Interviewer: The target is the small FeS subunit of bacterial nicotinate dehydrogenase: MGQVVRLAVNGEYHELSVLCDETLLETLRDRLGLTSVRETCGIGICGACTVLVDGRPVSSCLLLTSLADDAQVTTLEGLVGPNGALHPVQEAFLAQQAFQCSYCTPGMILSVVALLTENPTPTPEEAAAYLAGNLCRCGSYLRILAAVEDAARRLQQTGKPSR

The starting nanobody, numbered sequentially along its chain, is: QVQLQQSGGGLVQAGGSLRLSCAASGRTDYIHGMGWFRQAPGKEREFVGGINFNNGRTTYADSVRGRFTISRDDAKATVYLQMNSLKPEDTAVYYCATTYIPVPLTREREASIWGQGTQVTVSS

Folding the sequences together gives this model.
């Protein structure tokens, strides 16, 4: 027996009937075909399944889809601009060669997007702490931190007007 | 690096019209939409309306539906807010905002790039 939920995934609304034990990872990969979302550990320690839920990094393997009603979900596929333009964080990862294999990279990119939204000019220590939940087995962390710095320069965000 | 430049506000009598502009510059090829927010004196900032660049869909707050219209000039990375039948309650500083992730931009926290703000004053 399914429960009906509504999700905004990558800016598009979906209404889905999901089983009570269906994880967000399963919904995104198996129902919506968003294969950038990866499963490695299944227990939330590696970060390969990281997606953005309402702008925050979330382990999609640990969140039941039935508990994500009305959520706004972003996966790597959704970062590409309307005309195929790469997101500045994706560009920074390419420029710094911050990937050796493709497995950890999608979750890492999304975590960096969230980091730079909250902290536009993080120190290397702040970035490392924020990204601690995203394990990189290929050993690219130094390049990832360089990509964070590069991405911060590319974004040059203006601050939210004060209250 | 996207920057938003606003123009078009001012003083108008109730029932009148104004058009606000929000011109994006820099890396505009990666933004997915534009939202308009407003903040009246002493009040929280609130959503006014937004446009999705991928499908052209517009969304409006209930308080402005039918009176305000959002349009986009594709050739000039510029979004307009046409405000008709203005009321004194519409008096506020109006902000355009965008983000580099594909969200509806109906919530203030979803925006990471903000314009400088434009005062709109509607007199009785």
């Amino acid at each position: 027996m399914g429960q009906v939920v509504r999700l905004a995934v990558n800016g598009e609304y979906h209404e889905l009937s999901v089983l009570c034990d269906e994880t967000l990872l399963e919904t995104l990969r198996d129902r919506l075909g968003l294969t950038s979302v990866r499963e490695t550990c299944g227990i939330g320690i590696c970060g390969a399944c990281t997606v953005l839920v309402d702008g925050r990094p979330v382990s999609s393997c640990l969140l039941l889809t039935s508990l994500a009603d009305d959520a706004q979900v972003t996966t790597l596929e959704g970062l590409v601009g309307p005309n195929g333009a790469l997101h500045p964080v994706q560009e920074a990862f390419l420029a710094q060669q911050a990937f050796q294999c493709s497995y950890c990279t999608p979750g890492m990119i999304l975590s960096v997007v969230a980091l730079l939204t909250e902290n536009p000019t993080p120190t290397p220590e702040e970035a490392a702490a924020y990204l601690a939940g995203n394990l990189c087995r290929c050993g690219s962390y130094l390049r990832i931190l360089a990509a964070v710095e590069d991405a911060a320069r590319r974004l040059q965000q203006t601050g939210k007007p004060s209250r | 690096q996207v920057q938003l430049q606003q123009s078009g506000g001012g003083l108008v009598q109730a029932g009148g019209s104004l058009r606000l502009s929000c011109a994006a510059s820099g890396r505009t090829d990666y933004i997915h939409g534009m939202g308009w927010f407003r903040q009246a004196p002493g009040k929280e900032r609130e959503f006014v309306g937004g446009i999705n660049f991928n499908n052209g869909r517009t969304t409006y707050a209930d308080s402005v539906r039918g009176r305000f219209t959002i349009s986009r000039d594709d050739a000039k990375a510029t979004v307009y807010l046409q405000m008709n039948s203005l009321k004194p309650e519409d008096t506020a500083v109006y902000y355009c905002a965008t983000t580099y992730i594909p969200v509806p931009l109906t919530r203030e926290r979803e925006a990471s790039i903000w314009g400088q703000g434009t005062q709109v004053t509607v007199s009785s």

Designer: Every structure and every gain, loss or tie discussed here is computed rather than measured.

Interviewer: The first candidate is N54I, in the nanobody's CDR2. With no reliable starting pose, N54 has no known partner. Does predicted binding go down?

Designer: No, it stays level. The isoleucine finds no consistent contact, and the starting design remains the current lead.

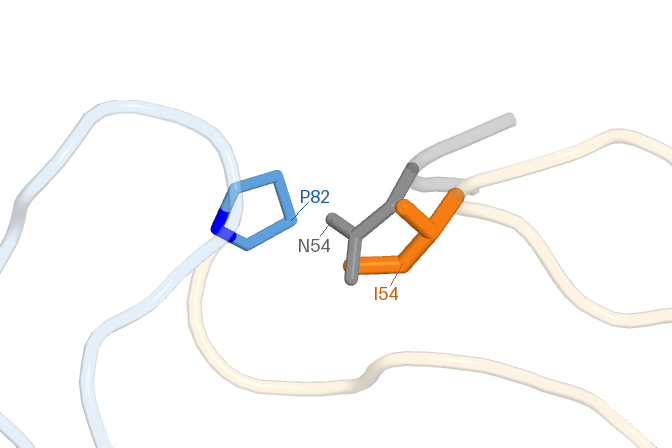
N54I near target P82, with the old side chain gray, the new one orange and target residues blue. Only one of the repeated predictions is pictured each time, with dashes for its possible hydrogen bonds; a bond that most other predictions lack is treated as absent in the text.

Interviewer: H32Y changes a CDR1 residue whose contacts are also unknown. Is it a predicted improvement?

Designer: No, roughly equal. Exchanging one aromatic ring for another leaves the pose uncertain.

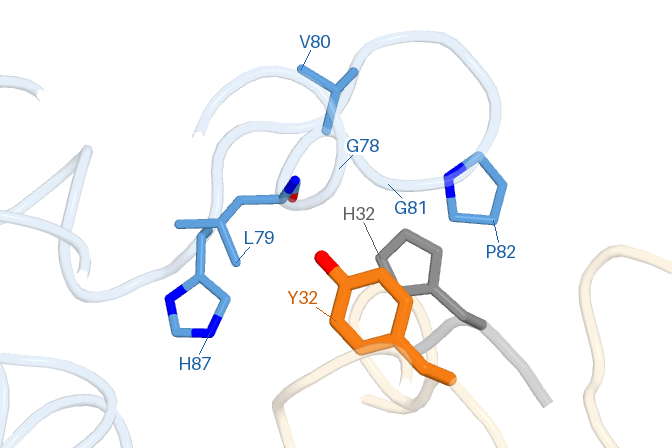
H32Y beside target G78 to P82 and H87.

Interviewer: Would I31K, at the equally unplaced position next door, be a step backward?

Designer: Yes, predicted binding worsens. A charge replaces a hydrophobic side chain, but without a trustworthy pose, contacts cannot explain the loss.

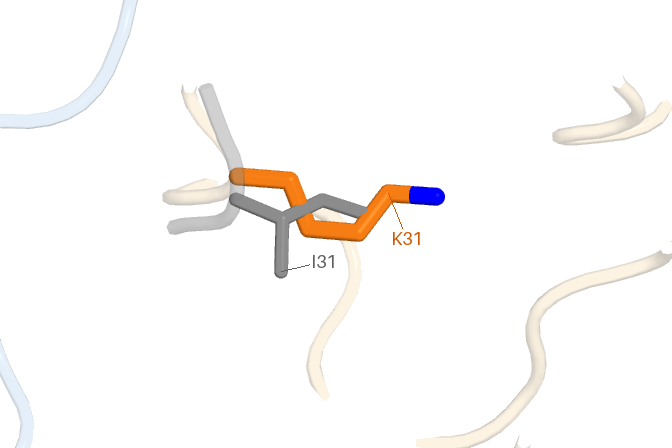
I31K, with no target residue close enough to draw.

Interviewer: Y30 in CDR1 has no established partner either. Is Y30R favourable or unfavourable?

Designer: Unfavourable, by prediction. The pose stays unresolved, so I can only suggest that a ring suits this position better than a long, charged chain.

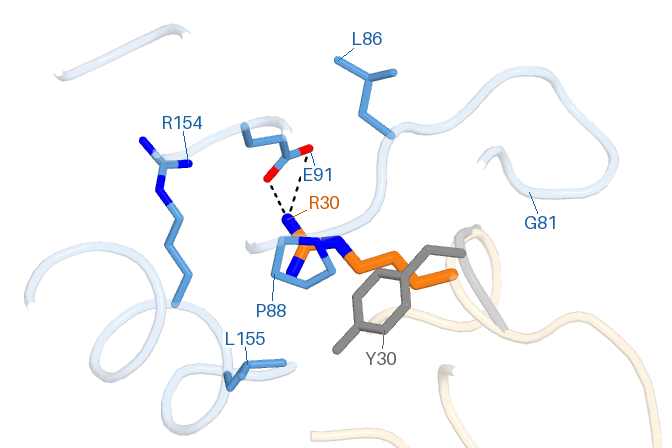
Y30R near target L86, P88, E91 and L155.

Interviewer: Back at the unplaced H32, is H32D an upgrade?

Designer: No, a predicted downgrade, again with no dependable pose. Since tyrosine is tolerated, losing the ring or adding negative charge may be responsible.

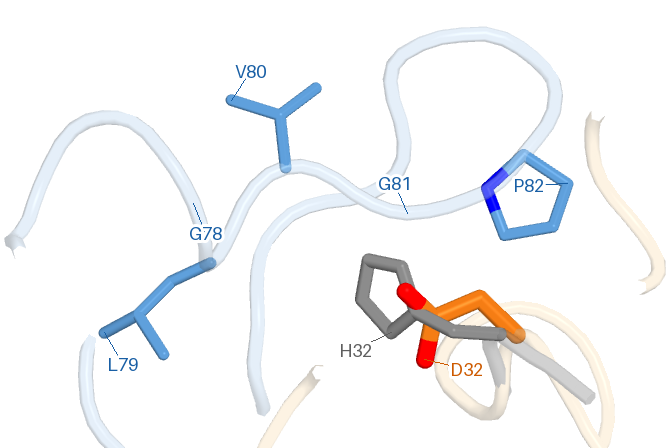
H32D beside target G78 to P82.

Interviewer: F53W enlarges a CDR2 residue with no defined contacts. Does modelled binding fall?

Designer: Yes, it falls. The extra bulk may be awkward, though there is no settled structure to show why.

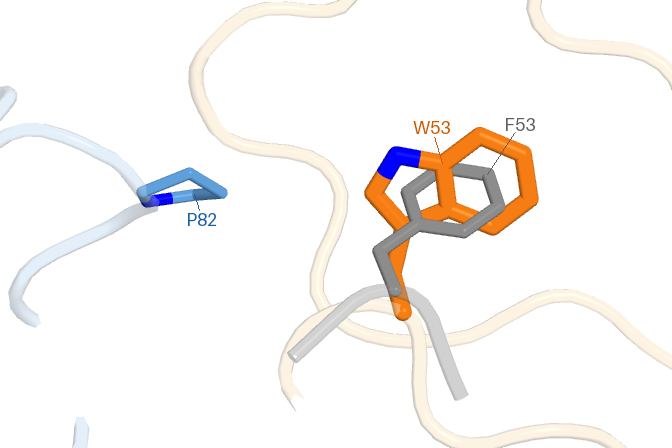
F53W near target P82.

Interviewer: E108A and S112D come together in CDR3, where neither original residue has a known partner. Do they improve on the current lead?

Designer: No, they are predicted to be about equal to it. Moving a negative charge along the loop leaves the pose in doubt, and we keep the starting sequence.

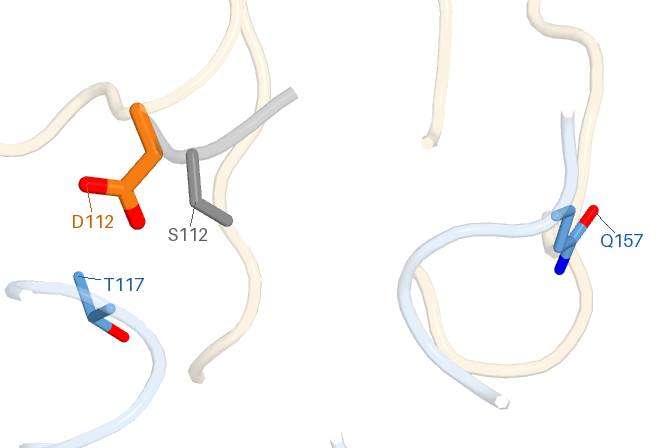
S112D near target T117 and Q157.

Interviewer: Y30H revisits that unplaced tyrosine. Is it a setback?

Designer: No, the prediction is more like standing still. Histidine does hydrogen-bond to the backbone of target L86 and rest against P88. That fits a preference for rings here, but the mutation is not kept.

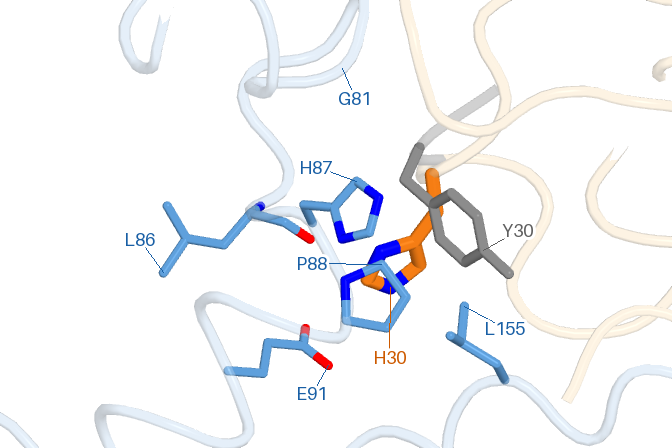
Y30H with target L86, H87 and P88.

Interviewer: Y100L and V103I both alter CDR3 positions with no reliable contacts so far. Favourable or unfavourable?

Designer: Favourable in the prediction, and this becomes the current lead. The nanobody now has a defined pose. Its L100 nestles against target V113 and L155, with a backbone hydrogen bond to H87, while its I103 lies against target Q72. Leucine may fit that hydrophobic patch better than the larger tyrosine, but I cannot divide the credit between the mutations.

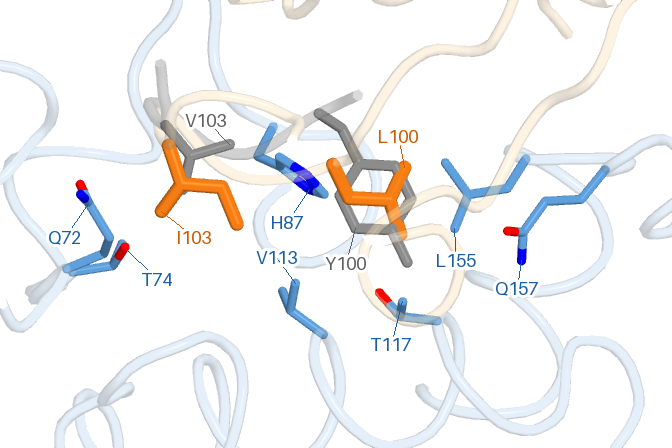
Y100L and V103I with target Q72, H87, V113 and L155.

Interviewer: In this new lead, the nanobody's F53 makes no lasting contact. Is F53L an upgrade?

Designer: No, computationally a sideways move. Leucine stays clear of the target too, which probably explains why shrinking this residue matters little.

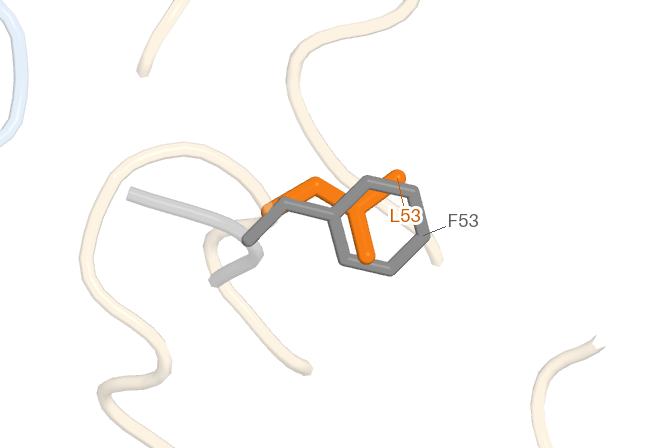
F53L, with no target residue within drawing range.

Interviewer: D29 in CDR1 rests against target A85. Does predicted binding drop with D29V?

Designer: Yes, sharply, and the pose becomes unreliable. That modest contact hardly explains so large a loss. Perhaps aspartate supports a loop shape that branched, hydrophobic valine cannot.

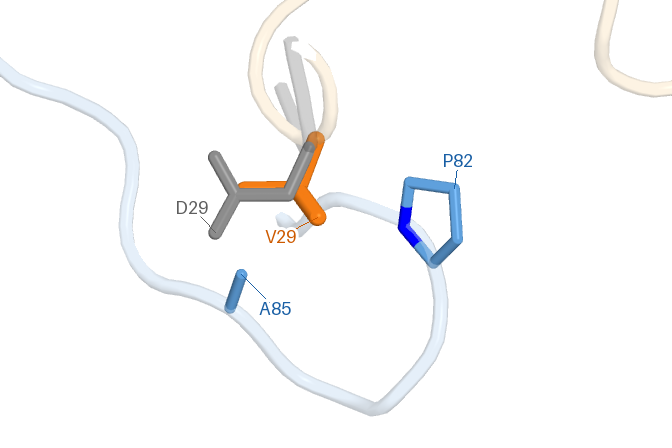
D29V near target P82 and A85.

Interviewer: P104 in CDR3 leans on target Q72. Does P104I improve on the current lead?

Designer: Yes, it is a predicted improvement, and we carry it forward. I104 makes a backbone hydrogen bond to Q72, although the nanobody's S112 loses contact with target T117. Proline has no backbone NH and restricts the chain's shape, so replacing it plausibly allows that bond.

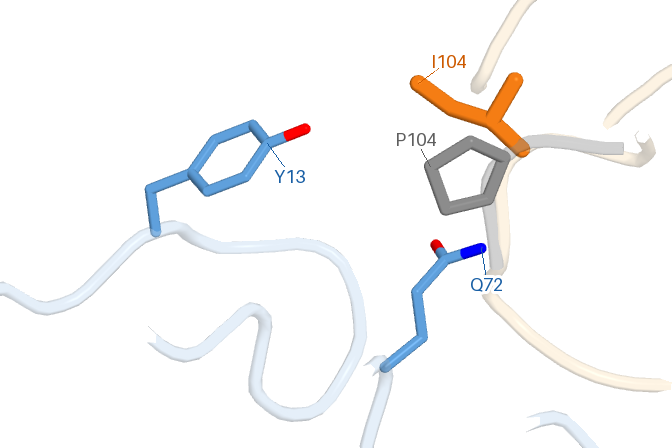
P104I with target Y13 and Q72.

Interviewer: The nanobody's L100 sits against target V113 and L155 and bonds through its backbone to H87. Would L100R be a step backward?

Designer: Yes, predicted binding worsens greatly. Arginine only grazes target H87, L116, T117 and L155. The nanobody's H32 gains contacts along target G78, V80 and G81, but its R27 and R45 lose hydrogen bonds and its E44 loses a salt bridge to target R163. A charge on that hydrophobic patch probably shifts the whole binder.

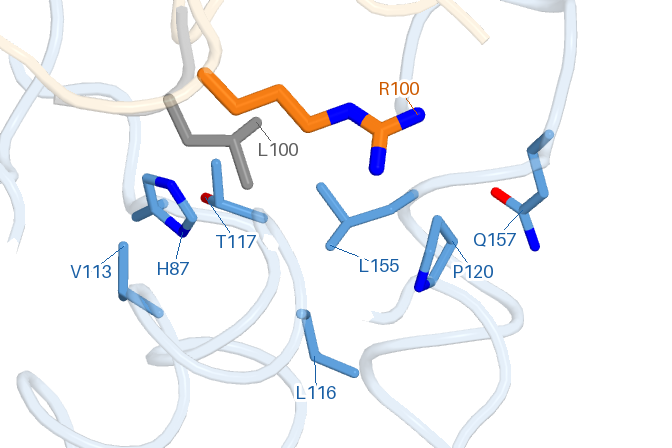
L100R among target H87, V113, L116, T117 and L155.

Interviewer: Next are I101L and A111R in CDR3. I101 presses on target L52 and T74, while A111 just brushes T117. How does the pair fare?

Designer: It is strongly unfavourable in the prediction, with no credible pose left. Leucine's different branching might spoil the packing, or arginine might crowd the interface. Either or both could be responsible.

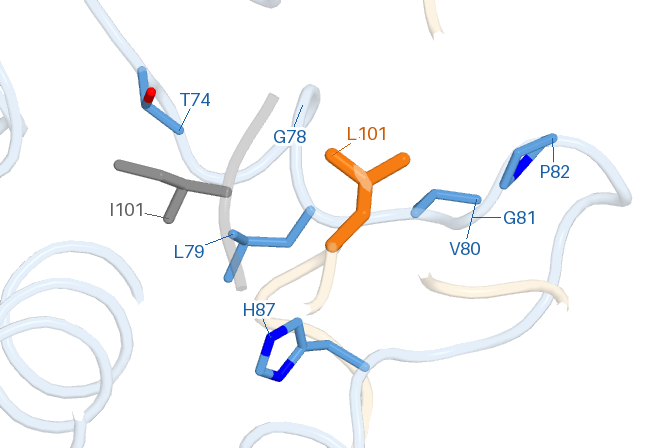
I101L, laid onto the earlier design's pose, near target T74, G78 to P82 and H87.

Interviewer: R27T comes with L100P. R27 in CDR1 forms a salt bridge with target E91 and a hydrogen bond to the L86 backbone, and L100 occupies the hydrophobic patch. An upgrade?

Designer: No, a computed downgrade. T27 holds no stable contact. P100 keeps the backbone bond to target H87 and packs there, leaving V113 to the nanobody's I101. Framework E44 and R45 also lose bonds to the target's tail. Losing the arginine's charge or the leucine's packing could each hurt, and this candidate cannot separate them.

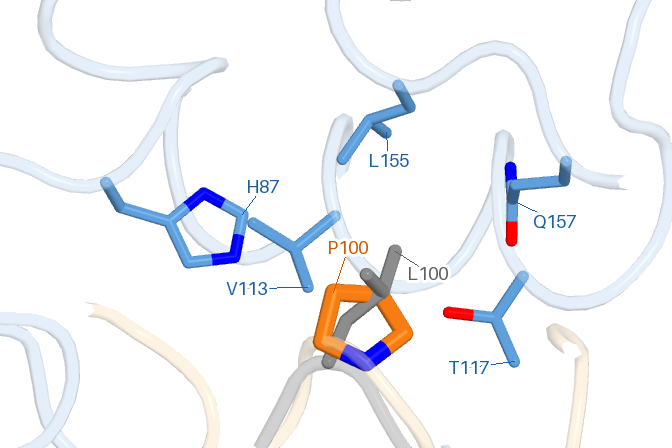
L100P with target H87, V113 and L155.

Interviewer: L100V alone shortens the side chain touching target V113 and L155. Does predicted binding go down?

Designer: No, it holds level. Valine keeps the H87 bond and the L155 contact. The nanobody's I101 picks up target G55 and T117, while its P102 trades N10 and G11 for L79. A smaller hydrophobic residue seems acceptable when the loop can adjust, but the current lead retains leucine.

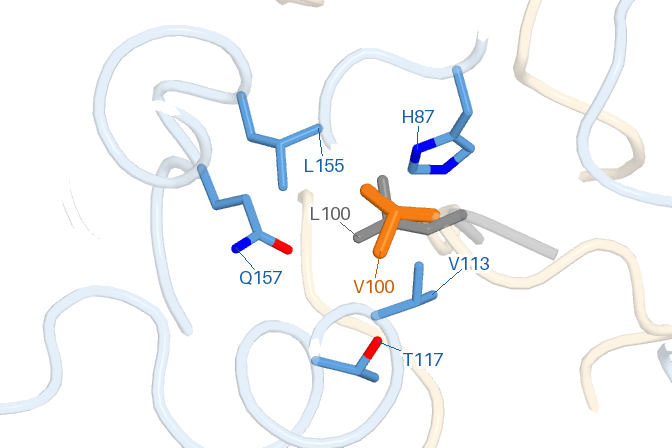
L100V with target H87, V113, T117 and L155.

Interviewer: The nanobody's H32 skims target G78 to G81. Is H32I an improvement?

Designer: No, a predicted step backward. Isoleucine only brushes target V80, and framework E44 and R45 lose bonds to target R163 and S162. With tyrosine tolerated earlier and aspartate not, a flat ring may suit this glycine-rich stretch or help shape CDR1.

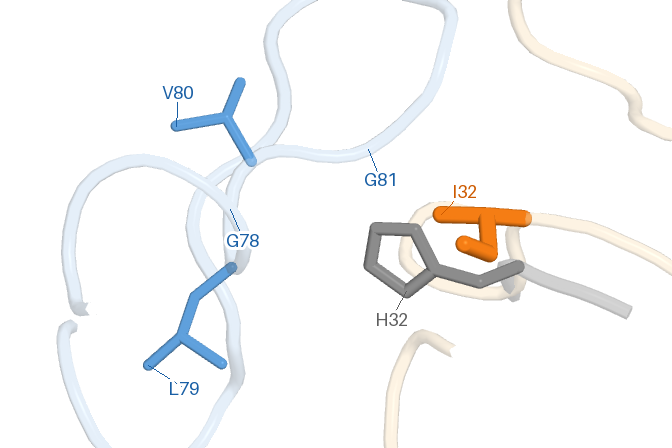
H32I beside target G78 to G81.

Interviewer: N52 in the nanobody's CDR2 makes only glancing contact with target G11. Would N52L be a setback?

Designer: No, it is a large predicted step forward, and it is kept. Leucine packs against G11. Glycine leaves its backbone exposed, and a nonpolar side chain may cover it at less cost in shed water than asparagine. That contact alone may not explain the size of the gain.

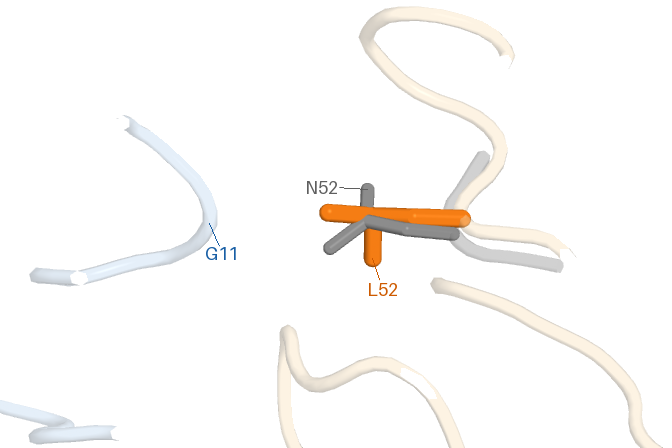
N52L against target G11.

Interviewer: Which design comes out best overall?

Designer: The one carrying N52L, Y100L, V103I and P104I, which has a confident modelled interface and is predicted to bind far better than the start: QVQLQQSGGGLVQAGGSLRLSCAASGRTDYIHGMGWFRQAPGKEREFVGGILFNNGRTTYADSVRGRFTISRDDAKATVYLQMNSLKPEDTAVYYCATTLIPIILTREREASIWGQGTQVTVSS

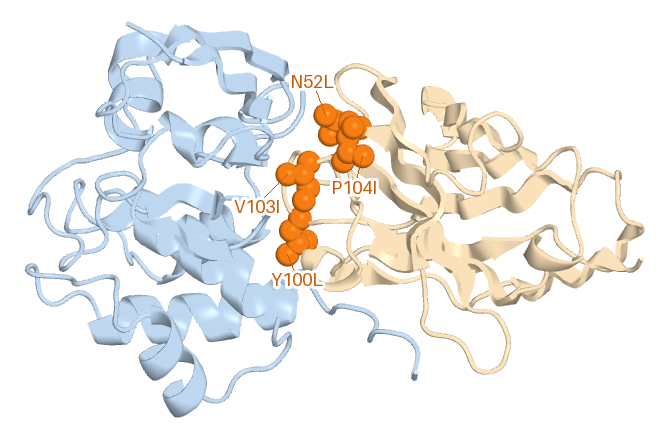
The final complex, with the target pale blue, the nanobody pale orange and side chains that differ from the start as orange spheres.

Interviewer: What does this target want from a binder?

Designer: The predictions favour a hydrophobic CDR3 that also makes backbone hydrogen bonds. Position 100 suits leucine or valine, facing target L155 and bonding to H87. The nanobody's I101 covers target L52 and T74, P102 bonds to target G11, and I103 and I104 engage target Q72. In CDR2, leucine is favoured at 52, against target G11.

In CDR1, the predictions support aspartate at 29 and rings at 30 and 32, with Y30 lying on target H87, P88 and L155. Salt bridges join the nanobody's R27, E44 and E108 to target E91, R163 and K160, respectively, though none is tested in isolation. Framework R45, Y95 and W114 also hold the target's tail around P161.

The modelled results argue against arginine at 100, valine at 29 and proline at 104, and against the pairs I101L with A111R and R27T with L100P. I31K and F53W also fare badly on the starting design, for reasons the contacts leave open.